# Fitting a minibinder to a helical face of an HNH endonuclease

A surface that mixes hydrocarbon with charge poses a problem of chemical bookkeeping. Its nonpolar side chains gain from burial, while its polar groups must be compensated for any water they lose. This site on an HNH endonuclease was such a surface, built from helices and their adjoining loops.

Target sequence: MAYGYCGTEAKFVGWLQSALRIVWAKHPSKLTLIKQKQVALSVKRGNKNKPIFHVQCFHCKKMYPLKEIECNHKKQVGGLLKLEDLHRFVDNLLLVQPDDLELLCHDCHGIITYMERYGVSRRDAIIEKKVIAFSKLTDAQQIAKCKAANFAEIPKTKIGRKNTVREFLRKNLNVD

Starting binder, a helical protein of 64 residues: MLTEEERKEKIFYALVVIQTIKESDNPDITEEEQLEGMKKKAKEFGVKNDEELVRKLYRRFIKV

A model of the two together, with the target as the first chain:
């Protein structure tokens, strides 16, 4: 009754979040922005050139095919945890125009998502994402990267190498 | 804190936004068909059907 098929508020909120994400995927403002920004570029495929639509990432300014592009809200949407959040969540997610949106490559989108989740600067987000990727490498792969970067001392532990890489990036990473 | 009426209004608001954006792909849907569809949705969820809101969103997303 109160929550239709879902029966409880928690299940109804979960269902809403899923349904709203599906609706967002085909949102007219998102499709309009993509159409406004896309450019057909000739891409060499074997011995022939093929026109494929590309979009410039708003942040890194590089051109990407459409399948490598995410549509991001300029204003953070926030979460949907309770019914009290519903009006704000729906308004911020779906009652938007193309000017409220931006097109990003996967990497830039991931950086912005990290910044929003942890409340850190763009530079710090980039550093930490690189440190996380480094931490997933094997000992041998980590040592090889440290040698390639000419570290004066290569720690014997993964934690030690992780910290050394973080400090190296803090000193040397240039983000434009 | 939400009253029960406020809760039902928020539920209907979410339902009409969802349905209207889904139907934005359907150039043949009429305003009357959308109103009838939302009337059925309102009944399903036990919420009040706000026809003014349905028409407003139809005109925003389906007919300019």
């Amino acid at each position: 009754m109160a929550y239709g098929y879902c029966g409880t508020e928690a299940k109804f909120v979960g269902w809403l979040q899923s349904a709203l994400r599906i609706v967002w995927a085909k949102h007219p403002s998102k499709l309009t922005l993509i159409k406004q920004k896309q450019v057909a570029l000739s891409v060499k495929r074997g011995n022939k050139n093929k026109p494929i639509f590309h979009v410039q990432c708003f942040h890194c300014k590089k051109m990407y095919p459409l399948k490598e592009i995410e549509c991001n809200h300029k204003k953070q949407v926030g979460g949907l945890l309770k019914l009290e959040d519903l009006h704000r969540f729906v308004d911020n997610l779906l009652l938007v125009q193309p000017d409220d949106l931006e097109l990003l490559c996967h990497d830039c989108h991931g950086i912005i998502t990290y910044m929003e989740r942890y409340g850190v600067s763009r530079r710090d987000a980039i550093i930490e994402k690189k440190v996380i990727a480094f931490s997933k490498l094997t000992d041998a792969q980590q040592i090889a990267k440290c040698k390639a970067a000419n570290f004066a001392e290569i720690p014997k532990t993964k934690i030690g190498r992780k910290n050394t890489v973080r400090e190296f990036l803090r000193k040397n990473l240039n983000v434009d | 804190m939400l009253t029960e009426e406020e809760r039902k209004e928020k539920i209907f608001y979410a339902l009409v936004v969802i349905q209207t954006i889904k139907e934005s792909d359907n150039p043949d849907i009429t305003e009357e068909e959308q109103l009838e569809g939302m009337k059925k949705k309102a009944k399903e969820f036990g919420v009040k059907n706000d026809e003014e809101l349905v028409r407003k969103l139809y005109r925003r997303f389906i007919k300019v």

All structures and effects were computed, with a model's assessment of the interface standing in for measurement. Each mutant was made from the baseline, the best design up to that point. Initially this was the starting binder, which could not be placed reliably on the target.

## Y13→I

Introducing Y13→I brought a decline in predicted binding. This position in the binder's first helix gave up an aromatic ring and hydroxyl for a branched aliphatic group. Neither version docked convincingly, so no particular contact could be blamed.

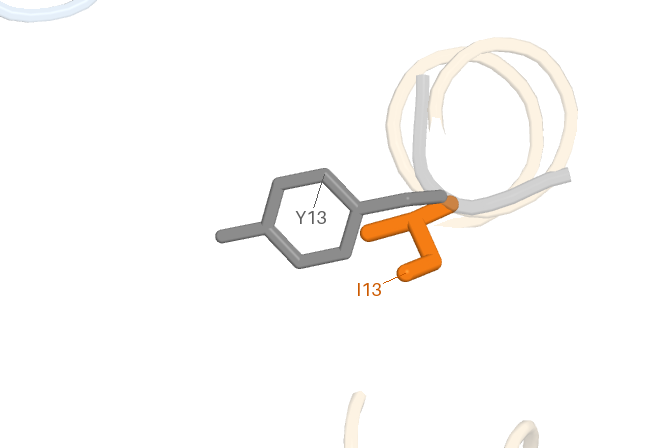
Y13→I, with the old binder laid onto the new pose, in the close-up colours of gray for old side chains, orange for new and blue for target residues, though none lies near enough here. Each close-up shows one of several predicted models, with close polar atoms joined by dashes; the description keeps to bonds found in a majority of the models.

## L2→S

Modelled affinity following L2→S was roughly maintained. A small polar residue replaced leucine in the binder's N-terminal loop, and the pose remained uncertain.

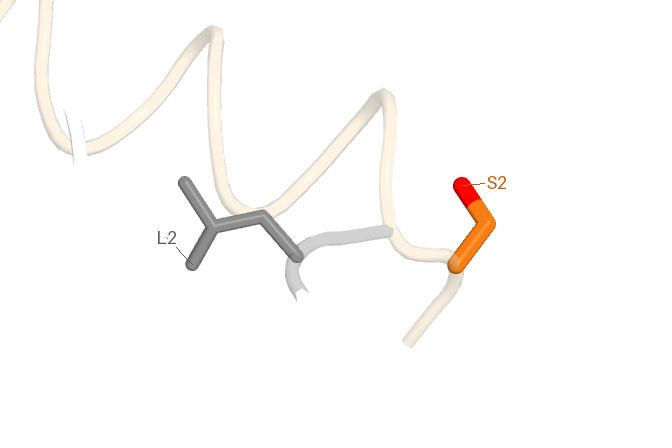
L2→S, with the old binder superposed on the new pose and no target residue near enough to draw.

## K22→Y

Predicted binding after K22→Y was on par with the baseline. Trading a positive charge for an aromatic ring late in the first helix did not settle the binder onto the target.

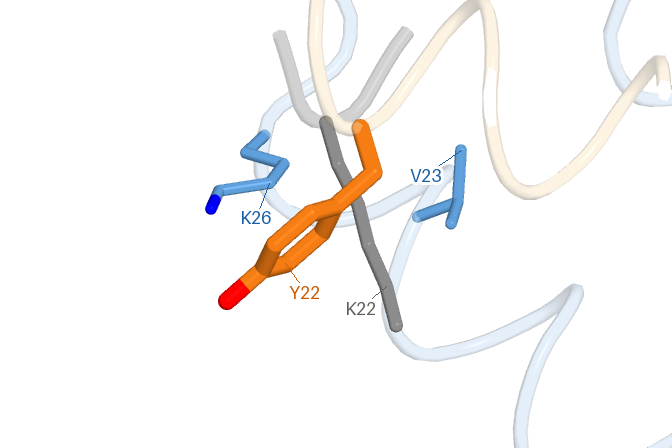
K22→Y with target V23 and K26.

## S24→F

Predicted affinity for the S24→F mutant stayed about the same. Phenylalanine offered much more nonpolar surface near the end of the first helix, but no dependable pose emerged.

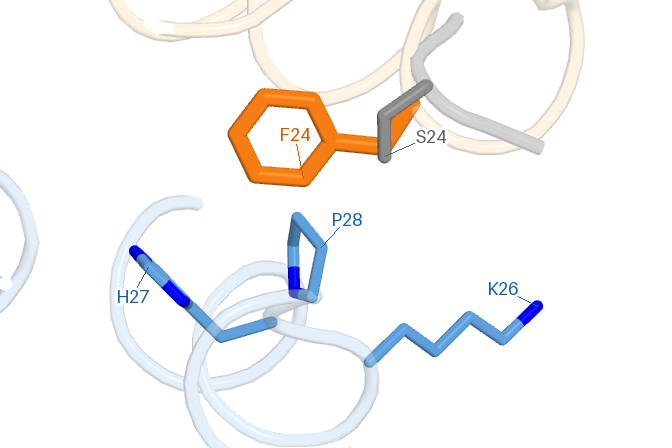
S24→F with target K26, H27 and P28.

## R7→Q

Evaluated computationally, R7→Q hurt binding. Glutamine kept hydrogen-bonding capacity early in the first helix but lacked arginine's charge and reach. With both poses uncertain, the importance of either difference was unclear.

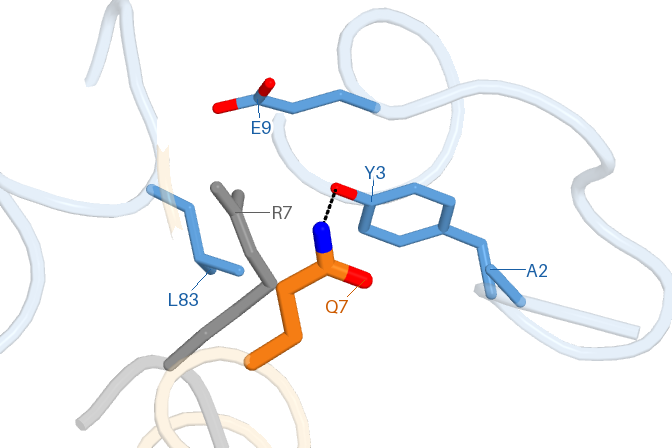
R7→Q with target A2, Y3, E9 and L83.

## L15→R

Here L15→R lowered predicted binding. The edit put a charge, which is costly to bury, at a nonpolar position midway along the first helix. No trustworthy pose showed whether burial was the cause.

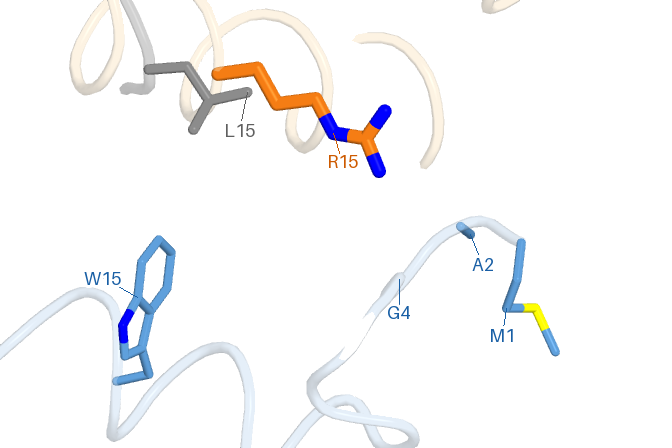
L15→R with target M1, A2, G4 and W15.

## F61→E

With F61→E came a decline in modelled binding. An acid replaced an aromatic ring in the binder's third helix. Lost hydrophobic surface was a plausible reason, although neither version had a well-defined interface.

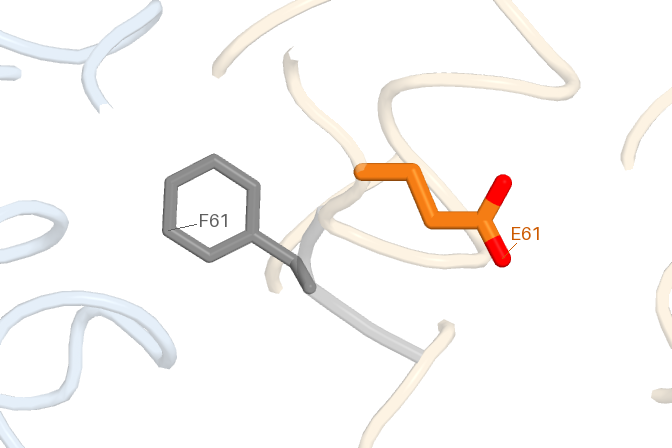
F61→E, with the old binder overlaid on the new pose and no target residue within drawing range.

## A14→L

Relative to the baseline, expected affinity decreased following A14→L. The position, in the first helix, stayed nonpolar but grew considerably. Crowding may have resulted, though the uncertain poses could not confirm it.

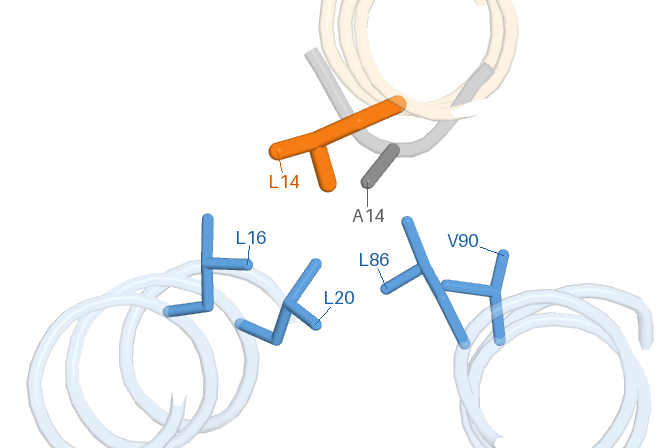
A14→L with target L16, L20, L86 and V90.

## I21→L

Computed binding after I21→L about matched the baseline. The edit moved a branch point in the first helix while conserving size and hydrophobicity, and the binder's placement stayed unresolved.

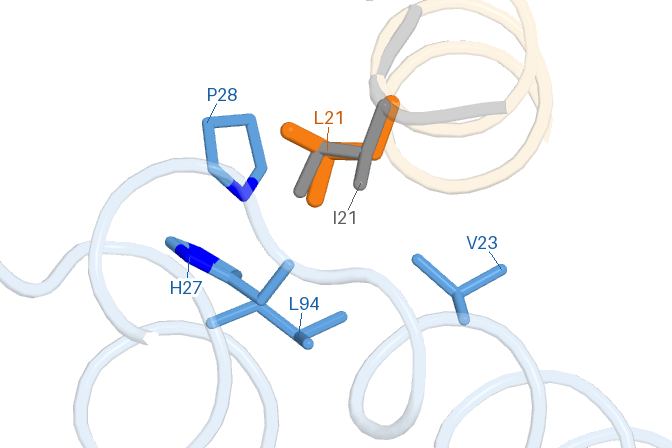
I21→L with target V23, H27, P28 and L94.

## K22→G

Predicted affinity for the K22→G mutant hardly moved. Glycine removed the side chain altogether and made no persistent contact with the target. As with tyrosine, merely losing the lysine brought no evident benefit.

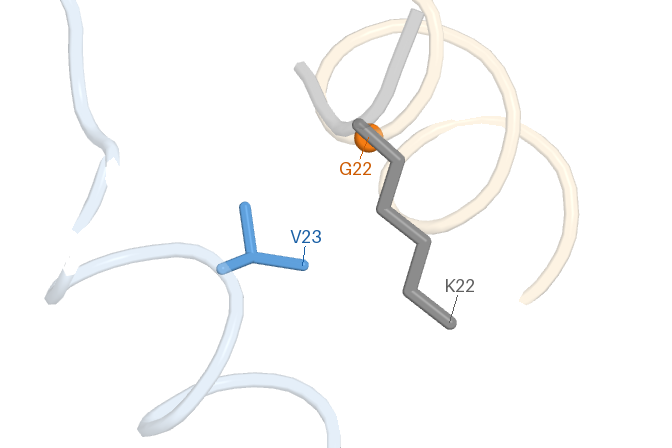
K22→G with target V23.

## V17→R

On evaluation, V17→R hurt predicted binding. A compact hydrophobic residue in the first helix became long and charged. Both versions lacked a reliable pose, leaving the loss without a structural explanation.

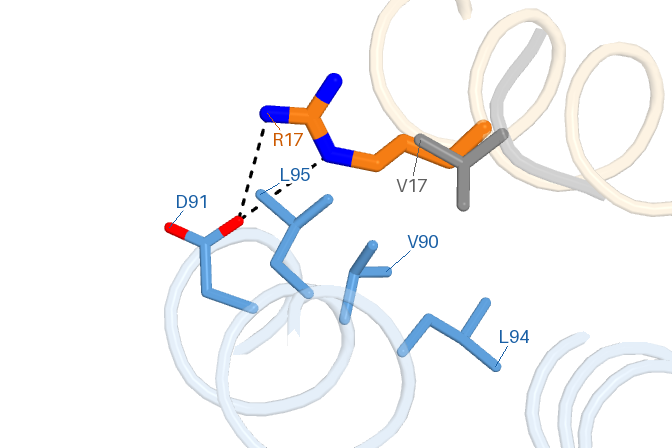
V17→R with target V90, D91, L94 and L95.

## R7→W

Here R7→W lowered modelled binding, and the pose was again indeterminate. Since both glutamine and bulky tryptophan fell short, arginine's charge or flexible reach may have mattered at this position.

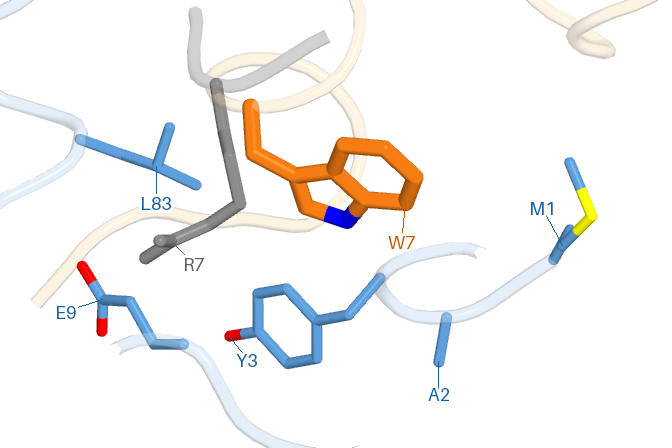
R7→W with target M1, A2, Y3, E9 and L83.

## K22→D

Introducing K22→D produced a large improvement in predicted binding. Whereas the lysine version had no settled placement, the binder now docked with D22 forming a salt bridge to target K26, along with a hydrogen bond to that residue involving the backbone.

Tyrosine and glycine had also removed any repulsion between the lysines, to little effect. The gain therefore seemed to come from supplying a complementary negative charge. This mutant became the baseline.

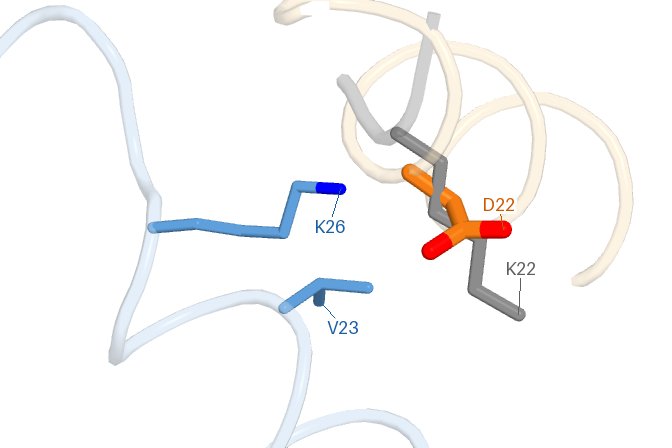
K22→D with target V23 and K26.

## K10→N

Against the new baseline, predicted affinity increased greatly following K10→N. In the first helix, K10 had lain against target H87 and hydrogen-bonded to it. The shorter, neutral asparagine rested against target L86 instead, and elsewhere binder L2 lost its contact with target L83.

The contacts alone did not explain so large a gain. Possibly a compact, uncharged residue let the helix sit more comfortably beside the target's leucine, outweighing the lost hydrogen bond. The edit was carried forward, making K10→N/K22→D the baseline.

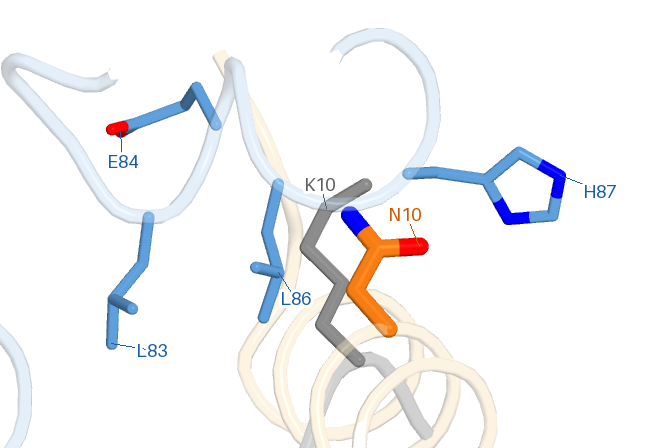
K10→N with target L83, E84, L86 and H87.

## R60→I

Modelled binding after R60→I was far worse than that of the baseline. From the third helix, R60 had leaned on target L95, and with isoleucine the complex lost its defined pose. A nonpolar residue might seem a natural partner for leucine, but arginine also has a hydrocarbon stem. Its reach, or its greater suitability for a helix, may have been what isoleucine lacked.

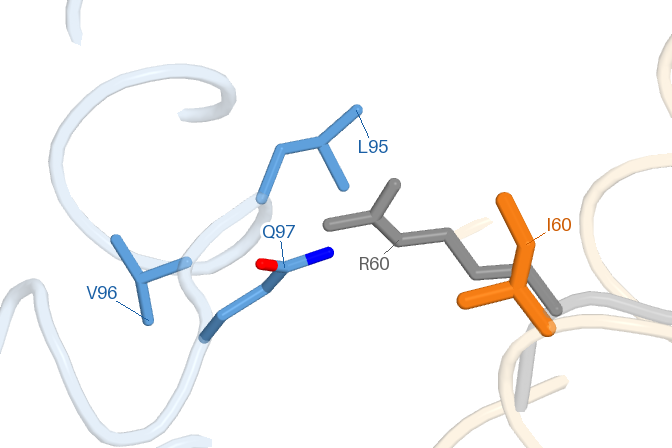
R60→I with target L95, V96 and Q97.

## V17→P

Predicted affinity for the V17→P mutant went down sharply. V17 had nestled among target V90, L94 and L95, whereas the mutant could not be placed reliably. Proline lacks a backbone amide hydrogen and probably distorted the first helix. Together with the earlier arginine result, this suggested a need for a compact nonpolar residue on an intact helix.

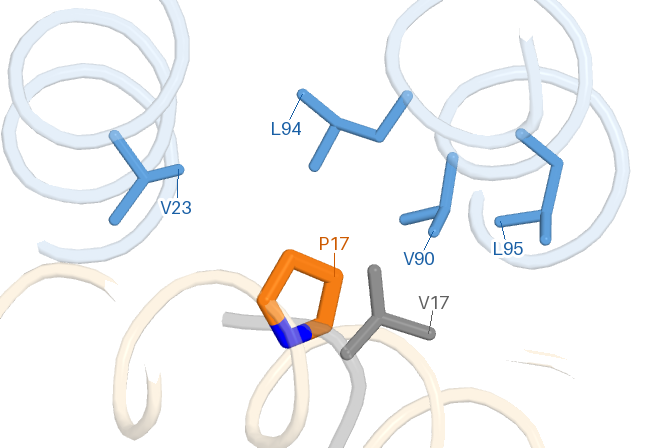
V17→P, with the mutant laid onto the earlier design's pose, beside target V23, V90, L94 and L95.

## Y13→F

When evaluated, Y13→F severely hurt predicted binding. Y13 had lain across target H87, V90 and D91 and hydrogen-bonded to D91. Phenylalanine kept the ring and removed only the hydroxyl, yet the pose became uncertain. That implicated the bond to D91, a reading consistent with the earlier decline for isoleucine, which also lacked a hydroxyl.

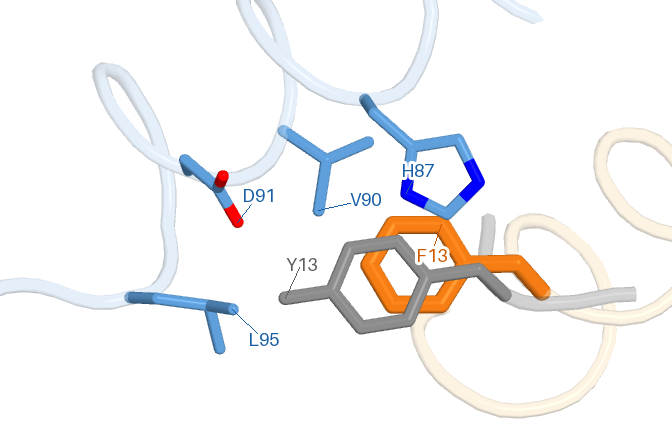
Y13→F with target H87, V90, D91 and L95.

## What the target asked of a binder

The best design was K10→N/K22→D, with a confidently modelled interface and far better predicted binding than the start.

Final sequence: MLTEEERKENIFYALVVIQTIDESDNPDITEEEQLEGMKKKAKEFGVKNDEELVRKLYRRFIKV

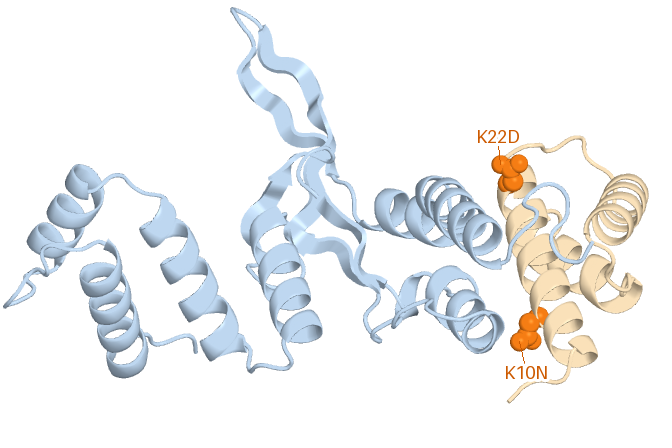
The final complex, with the target pale blue, the binder pale orange and side chains that differ from the start as orange spheres.

The predictions favored a first helix that presented a nonpolar face to the target. Binder I11 met target F12, A14 met L86, L15 met W15, and I18 met A19 and L20. Binder V17 covered target V90, L94 and L95, while I21 reached V23, H27 and L94. From the other helices, binder F45 touched target Y3, G4 and F12, R60 touched L95, and F61 touched P28 and L95. Of these, positions 11, 18 and 45 were never varied.

Specific polar partners completed the modelled fit. Binder position 22 favored an acid opposite target K26, which also formed a salt bridge with binder D25. Position 13 favored tyrosine, with its hydroxyl available to target D91, and position 10 favored compact, neutral asparagine over lysine. Arginine fared best at position 7, where it hydrogen-bonded to target Y3 and touched L83.

The predictions argued against removing the Y13 hydroxyl, placing proline at 17 or shortening R60 to isoleucine. More tentatively, because the evidence came from uncertain poses, they also disfavored extra bulk at binder position 14 and charge at 15, 17 or 61.